Researcher: The target is a putative pterin-4-alpha-carbinolamine dehydratase from Armatimonadota.

Target sequence: MSALPRKKLAEEEISAELRDFEGWAVEDGKLAKEIPFEKYLDGVAFAFEVAKIAEEMDHHPDLMIGYCRVKVAVNTHDVGGISAWDFELARRIDVLRA

Starting minibinder: DDEEAAERLRELAQRMLEIAREYAEEQGYEFDDEEVLREQLEALEEVLRRVRFVPDVDEELFERLARFVFIVLAGAEYLREGGGWIRISFPRR

The two are predicted to dock like this:
């Protein structure tokens, strides 16, 4: 569904959206979250699911794998910042943790 | 139906391991040890089970996922010893 606008969000808009996205923050111009895991393979499985979502959306984050932790960071390159599509990715990622 | 699902999962894990092993050899890694290969297959089956993987992805995505999983599994010891992060790239189609 490509109903979402593909444009750079203003700082106020990002702040408003972040209120509903616990653990997500703006880091170096990207929407980012670091998620800890009790077991290493839980993190690997999580990262695998994020990769699937990214391919389904054709919207790819930076995916960083640490020991029992995964960091996701994303923005929208062609608009030069953070867009609604970054928050949609974040929303789908948060569903994985439910 | 659990038996059918388990067999299909094992088949998928074997396919992913074959792709991952070929990729590893291209990168200069050797995976000739049968015990190592068995351990990697078991870990891969576990990952696929945890994600409830359904093979409803195209072949290119499947191959990229296989390489991704291999890199992360092969790097586990490095990361555990405080090696920081492995960065994963997803090339566009």
């Amino acid at each position: 569904m490509s109903a979402l606008p593909r444009k750079k969000l203003a700082e106020e808009e990002i702040s408003a959206e972040l209120r509903d996205f616990e653990g997500w923050a703006v880091e170096d111009g990207k929407l980012a979250k670091e998620i800890p895991f009790e077991k290493y393979l839980d993190g690997v499985a999580f990262a695998f699911e994020v990769a699937k979502i990214a391919e389904e959306m054709d919207h790819h984050p930076d995916l960083m794998i640490g020991y029992c932790r995964v960091k996701v960071a994303v923005n929208t390159h062609d608009v030069g910042g953070i867009s609604a599509w970054d928050f949609e990715l974040a929303r789908r990622i948060d569903v994985l943790r439910a | 139906d659990d038996e059918e699902a388990a067999e299909r999962l094992r088949e998928l894990a074997q396919r992913m391991l074959e792709i991952a092993r070929e990729y590893a050899e291209e990168q200069g890694y050797e995976f000739d040890d049968e015990e190592v290969l068995r351990e990697q297959l078991e870990a891969l089956e576990e990952v696929l089970r945890r994600v409830r993987f359904v093979p409803d992805v195209d072949e290119e995505l499947f191959e990229r996922l296989a390489r991704f999983v291999f890199i992360v599994l092969a790097g586990a010891e490095y990361l555990r010893e405080g090696g920081g992060w492995i960065r994963i790239s997803f090339p566009r189609r």

Modeller: All structures and binding effects here are computed, not measured.

Researcher: If we change the binder's valine 47 to phenylalanine and arginine 92 to leucine, do we lose affinity?

Modeller: Yes, predicted affinity falls, and the binder's placement becomes uncertain. In the baseline, its second helix rests Val47 against target Val44 and Ala45, while loop residue Arg92 pairs with target Asp58. A ring may crowd the first site, and leucine cannot form a salt bridge, so either edit could be responsible.

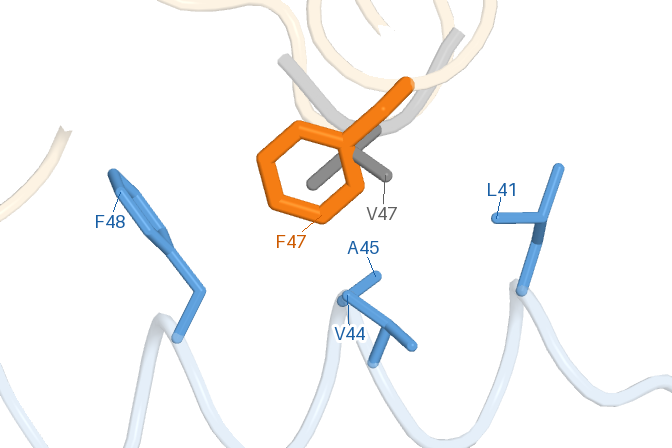
Valine 47 to phenylalanine near target Leu41, Val44, Ala45 and Phe48, with the old side chain gray, the new orange and the target blue. Throughout, dashed lines are the polar contacts of just the one model drawn; a bond that most other predictions lack is treated as absent in the text.

Researcher: Is binding lost with isoleucine 86 to threonine and isoleucine 88 to threonine?

Modeller: Yes, modelled binding declines sharply, leaving no reliable pose. These binder strand residues make backbone hydrogen bonds with target Ile65 and Leu63, respectively. Threonine has the same backbone, so the pairing probably also needs hydrophobic side chains.

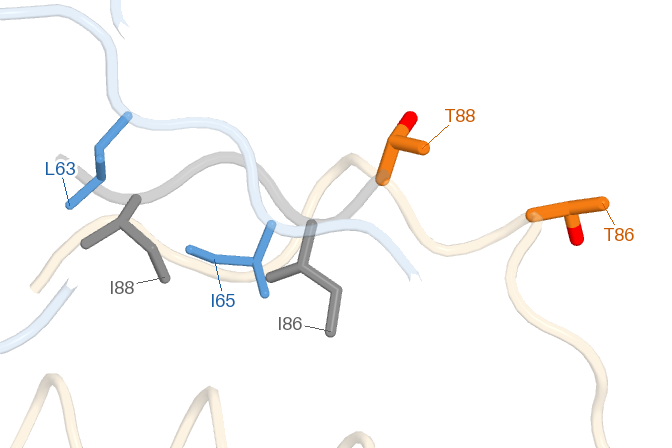
Isoleucines 86 and 88 to threonine, overlaid on the earlier pose, with target Leu63 and Ile65.

Researcher: Is valine 51 to isoleucine tolerated without loss of affinity?

Modeller: No, predicted affinity drops and the docking is unclear. Binder Val51, in the second helix, fits against target Ala45, Phe48 and Glu49, where even an extra carbon may be too much.

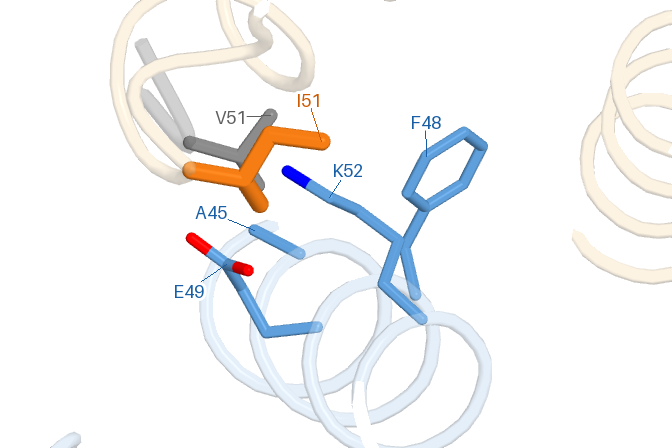
Valine 51 to isoleucine, with target Ala45, Phe48, Glu49 and Lys52.

Researcher: After valine 51 to leucine and arginine 80 to valine, does binding go down?

Modeller: Yes, computed binding goes far down, with no dependable placement. Leucine again enlarges binder position 51, while valine may be too short to replace the third helix's Arg80 against target Tyr67. Their effects cannot be separated.

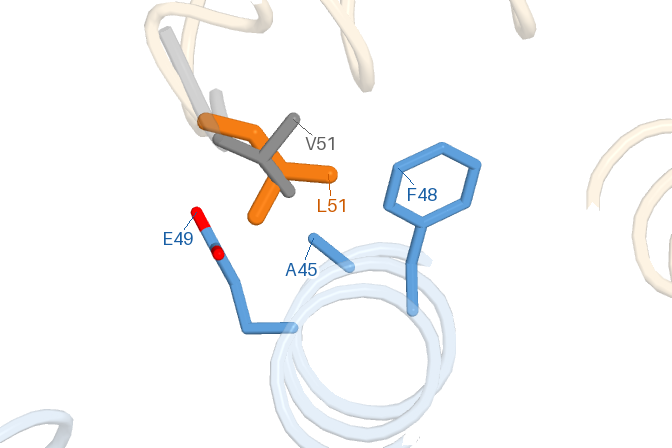
Valine 51 to leucine, overlaid on the earlier pose, with target Ala45, Phe48 and Glu49.

Researcher: If we change isoleucine 86 to glutamine, do we lose affinity?

Modeller: Yes, predicted affinity falls steeply and the pose is unresolved. This edit alone suggests that binder position 86 needs a nonpolar, strand-favoring residue to support its backbone bond with target Ile65.

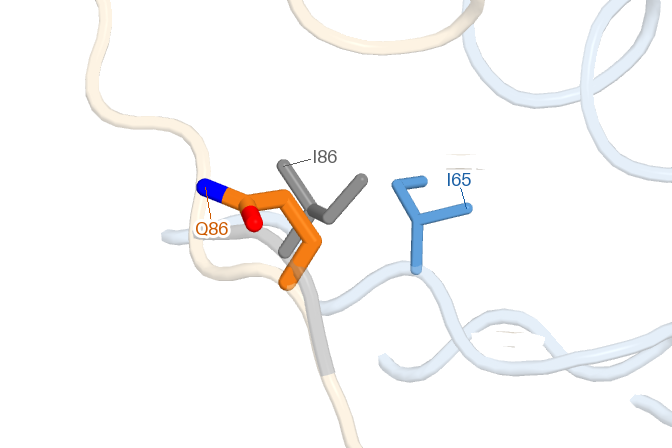
Isoleucine 86 to glutamine, with target Ile65.

Researcher: Is binding lost with tryptophan 85 to glutamine?

Modeller: Yes, modelled binding declines, and the binder has no clear position. Its loop residue Trp85 covers target Glu34, Met64 through Gly66, and Arg69 through Lys71. Glutamine probably cannot replace that broad ring.

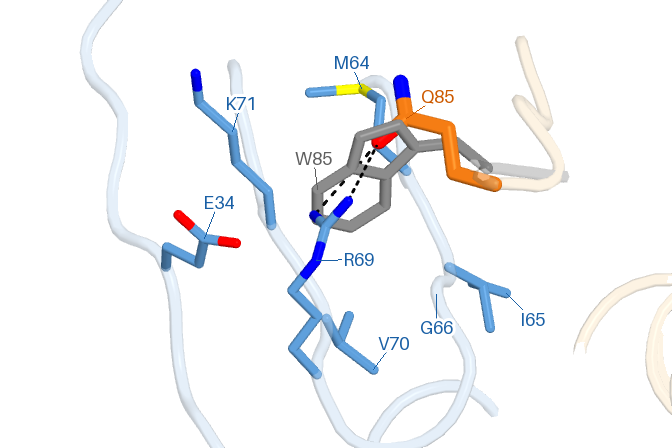
Tryptophan 85 to glutamine, with target Glu34, Met64, Ile65, Gly66, Arg69, Val70 and Lys71.

Researcher: Are leucine 65 to glutamine and phenylalanine 68 to methionine tolerated together?

Modeller: No, predicted affinity decreases and the arrangement is uncertain. Both original residues reach target Phe48 from the binder's third helix, and Phe68 also meets target Ala47. Added polarity, the missing ring or both may weaken this hydrophobic patch.

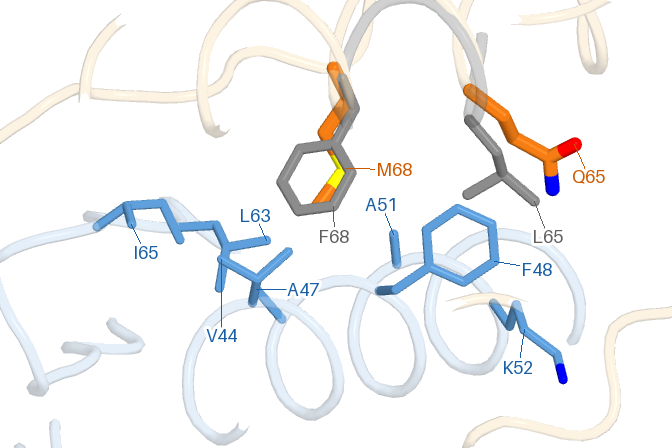
Leucine 65 to glutamine and phenylalanine 68 to methionine, amid target residues including Ala47 and Phe48.

Researcher: After leucine 48 to lysine, does binding go down?

Modeller: Yes, computed binding drops heavily, without a trustworthy pose. Leu48, in the binder's second helix, touches target Phe48, so lysine probably brings a charge into oily surroundings.

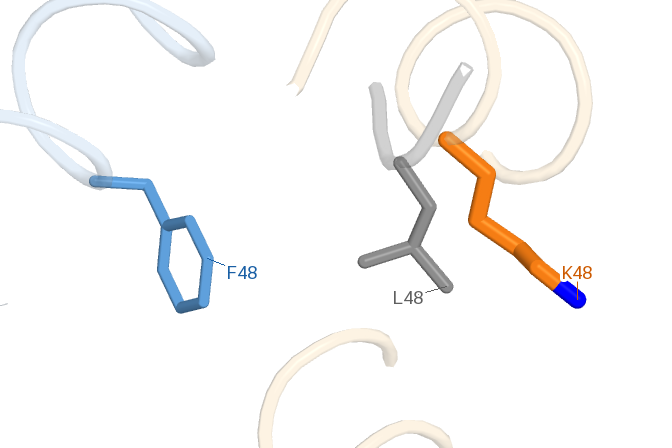
Binder leucine 48 to lysine, with target Phe48.

Researcher: If we change phenylalanine 53 to tyrosine and leucine 61 to isoleucine, do we lose affinity?

Modeller: No, predicted affinity is about the same. The binder's loop residue 53 still meets target Phe48 and Lys52, and helix residue 61 still meets target Glu55, as suits conservative replacements. With no clear gain, the baseline stays.

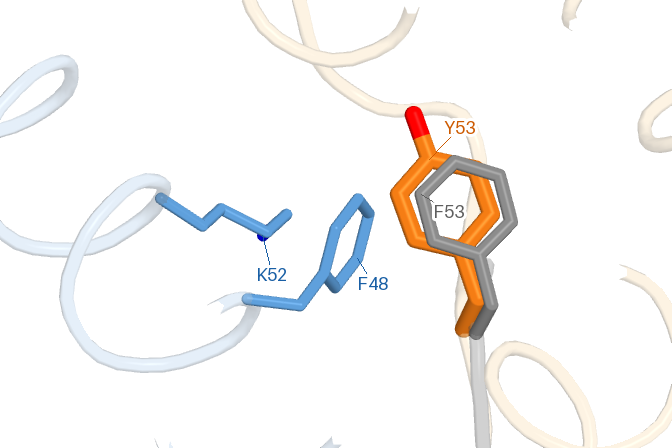
Phenylalanine 53 to tyrosine, with target Phe48 and Lys52.

Researcher: Is binding lost with valine 47 to isoleucine?

Modeller: No, the model has it improving, and this candidate becomes the baseline. Binder Ile47 keeps target Val44 and Ala45 and also reaches Leu41 and Phe48. Although some neighboring contacts disappear, the longer branch seems to fill this hydrophobic surface better.

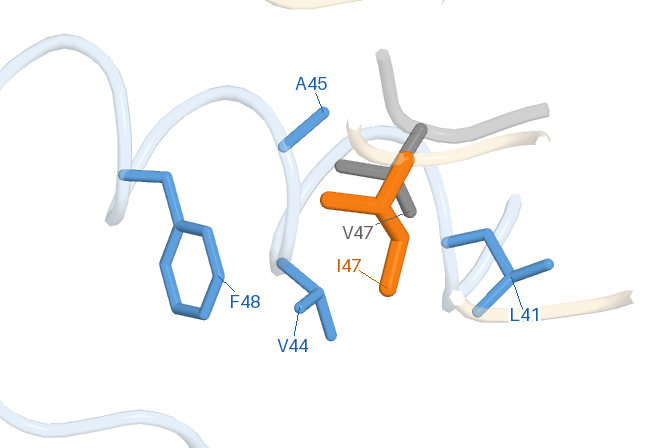
Valine 47 to isoleucine, with target Leu41, Val44, Ala45 and Phe48.

Researcher: Is valine 51 to arginine tolerated without loss of affinity?

Modeller: No, predicted affinity falls. Binder Arg51 forms a salt bridge with target Glu49 and a hydrogen bond to target Leu96's backbone, but gives up target Ala45 and Lys52. Binder Ile47 also loses target Val44 and Phe48. As with isoleucine here, extra size may spoil the fit.

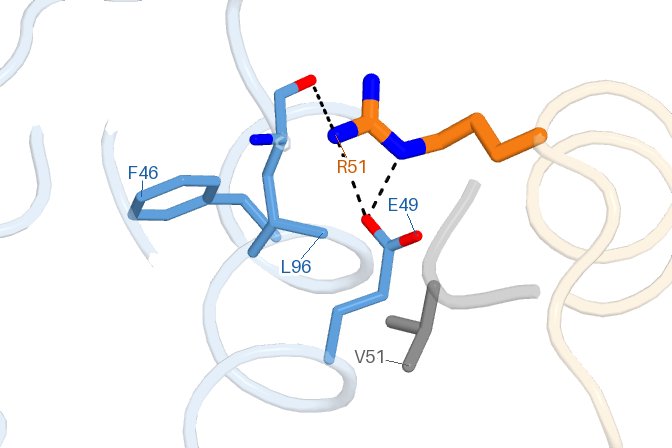
Valine 51 to arginine, with the old binder overlaid on the new pose, beside target Phe46, Glu49 and Leu96.

Researcher: After arginine 80 to lysine, does binding go down?

Modeller: No, computed binding goes up, and lysine joins the baseline. Both side chains lie against target Tyr67, so that contact doesn't explain the gain. Distant changes may contribute: binder Val51 regains target Phe48, and binder Val51 and Arg52 make backbone hydrogen bonds to target Lys52.

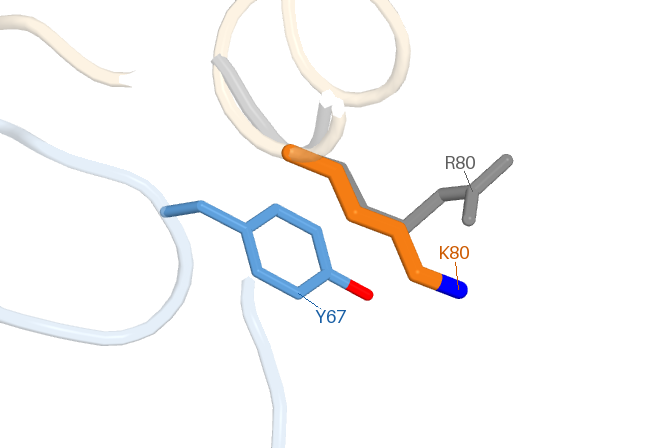
Arginine 80 to lysine, with target Tyr67.

Researcher: If we change valine 54 to phenylalanine, do we lose affinity?

Modeller: Yes, the predicted loss is large. Binder Val54 only grazes target Lys52, and phenylalanine finds no lasting contact. The ring may disturb its loop, since binder Arg52 and Asp58 both let go of target Lys52.

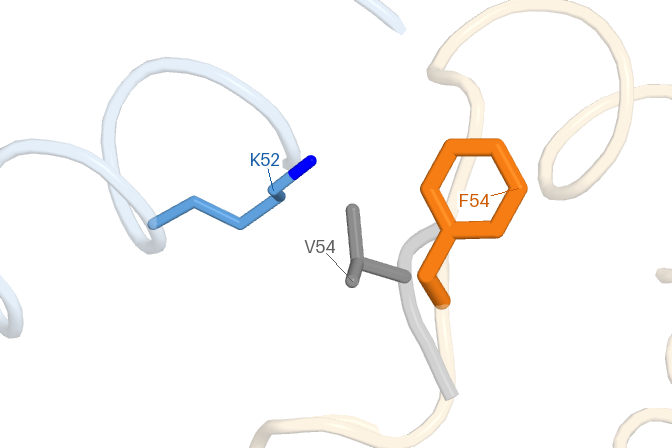
Valine 54 to phenylalanine, with target Lys52.

Researcher: Is binding lost with valine 72 to tyrosine?

Modeller: Yes, modelled binding declines greatly and no convincing pose remains. Val72, in the binder's third helix, nestles against target Val44 and Ile65 and makes a backbone hydrogen bond to target Tyr40. Tyrosine is probably too large there.

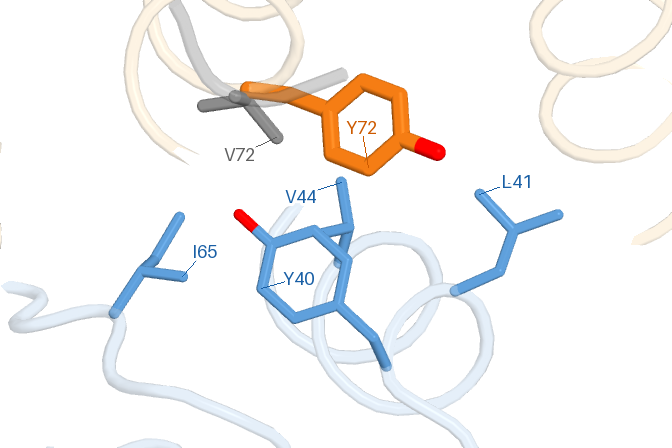
Valine 72 to tyrosine, with target Tyr40, Leu41, Val44 and Ile65.

Researcher: Is alanine 43 to valine tolerated without loss of affinity?

Modeller: No, predicted affinity falls sharply. Either residue touches target Leu41, but with valine, binder Ile47 loses that contact and binder Arg52 loses its bond to target Lys52. The added bulk may displace the binder's second helix.

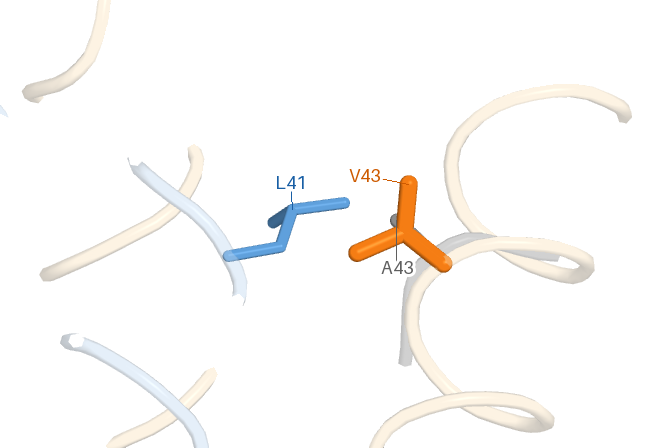
Alanine 43 to valine, with target Leu41.

Researcher: After arginine 64 to phenylalanine, does binding go down?

Modeller: Yes, computed binding goes down. The binder's third helix trades a salt bridge with target Glu55 for contact with target Ala51, and binder Asp58 loses its pairing with target Lys52. This charged edge appears to prefer charged partners.

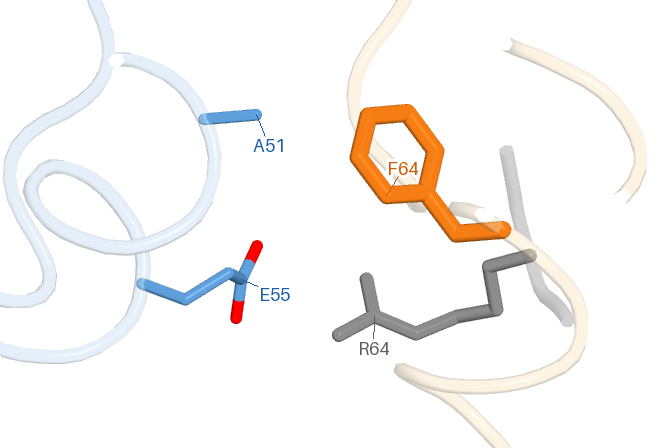
Arginine 64 to phenylalanine, with target Ala51 and Glu55.

Researcher: If we change alanine 76 to glutamine and phenylalanine 90 to leucine, do we lose affinity?

Modeller: No, predicted affinity rises, and both edits enter the baseline. In the binder's third helix, Gln76 keeps target Tyr40 and reaches Tyr67. Loop residue Leu90 gives up phenylalanine's contacts with target Ala51, Ala54, His60 and Leu63, while binder Leu65 gains target Phe48 and Ala51. Glutamine's reach may help, but neither edit appears alone.

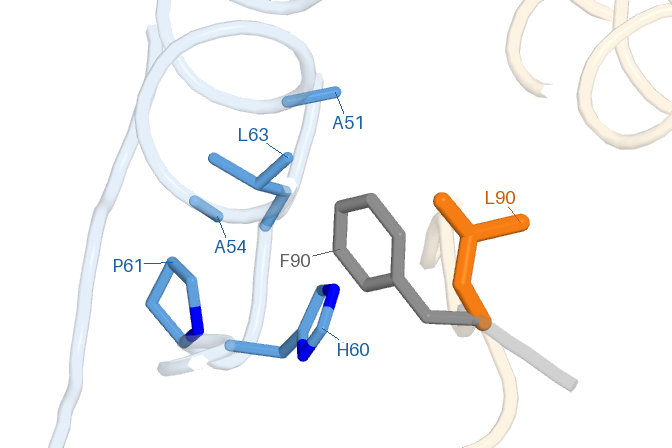
Phenylalanine 90 to leucine, with target Ala51, Ala54, His60, Pro61 and Leu63.

Researcher: Is binding lost with valine 72 to alanine?

Modeller: Yes, modelled binding declines steeply. Binder Ala72 keeps the backbone bond to target Tyr40 but no longer reaches target Val44 or Ile65. Together with the tyrosine candidate, this suggests a pocket sized for valine.

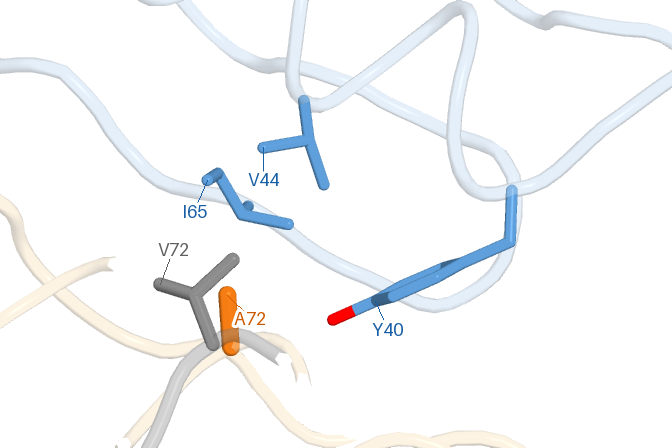
Valine 72 to alanine, with target Tyr40, Val44 and Ile65.

Researcher: Which design is best overall?

Modeller: The one combining valine 47 to isoleucine, arginine 80 to lysine, alanine 76 to glutamine and phenylalanine 90 to leucine. It is predicted to bind far better than the starting design, with a confidently modelled interface.

Final sequence: DDEEAAERLRELAQRMLEIAREYAEEQGYEFDDEEVLREQLEALEEILRRVRFVPDVDEELFERLARFVFIVLAGQEYLKEGGGWIRISLPRR

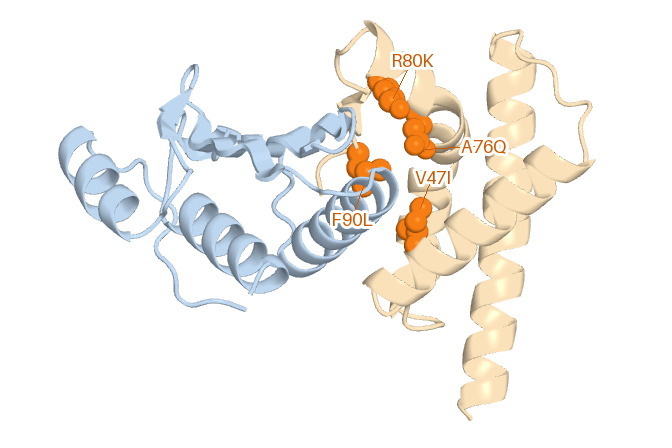
The final complex, with the target pale blue, the binder pale orange and the changed side chains as orange spheres.

Researcher: What does this target want from a binder?

Modeller: The predictions favor closely fitted hydrophobic residues along the target helix bearing Leu41, Val44 and Phe48: binder Ala43, Ile47, Leu48, Val51 and Val72. Beside the target's strand, they favor the binder's broad Trp85 and a nonpolar strand through Ile86 and Ile88, bonded backbone to backbone.

At the edges, they favor binder Arg64 opposite target Glu55, binder Asp58 opposite target Lys52, and binder Lys80 against target Tyr67. Binder Gln76 also reaches that tyrosine, though its support comes only together with Leu90.

They argue against enlarging binder positions 43, 51 and 54, making 72 much larger or smaller, and placing polar side chains at 48, 85 or 86.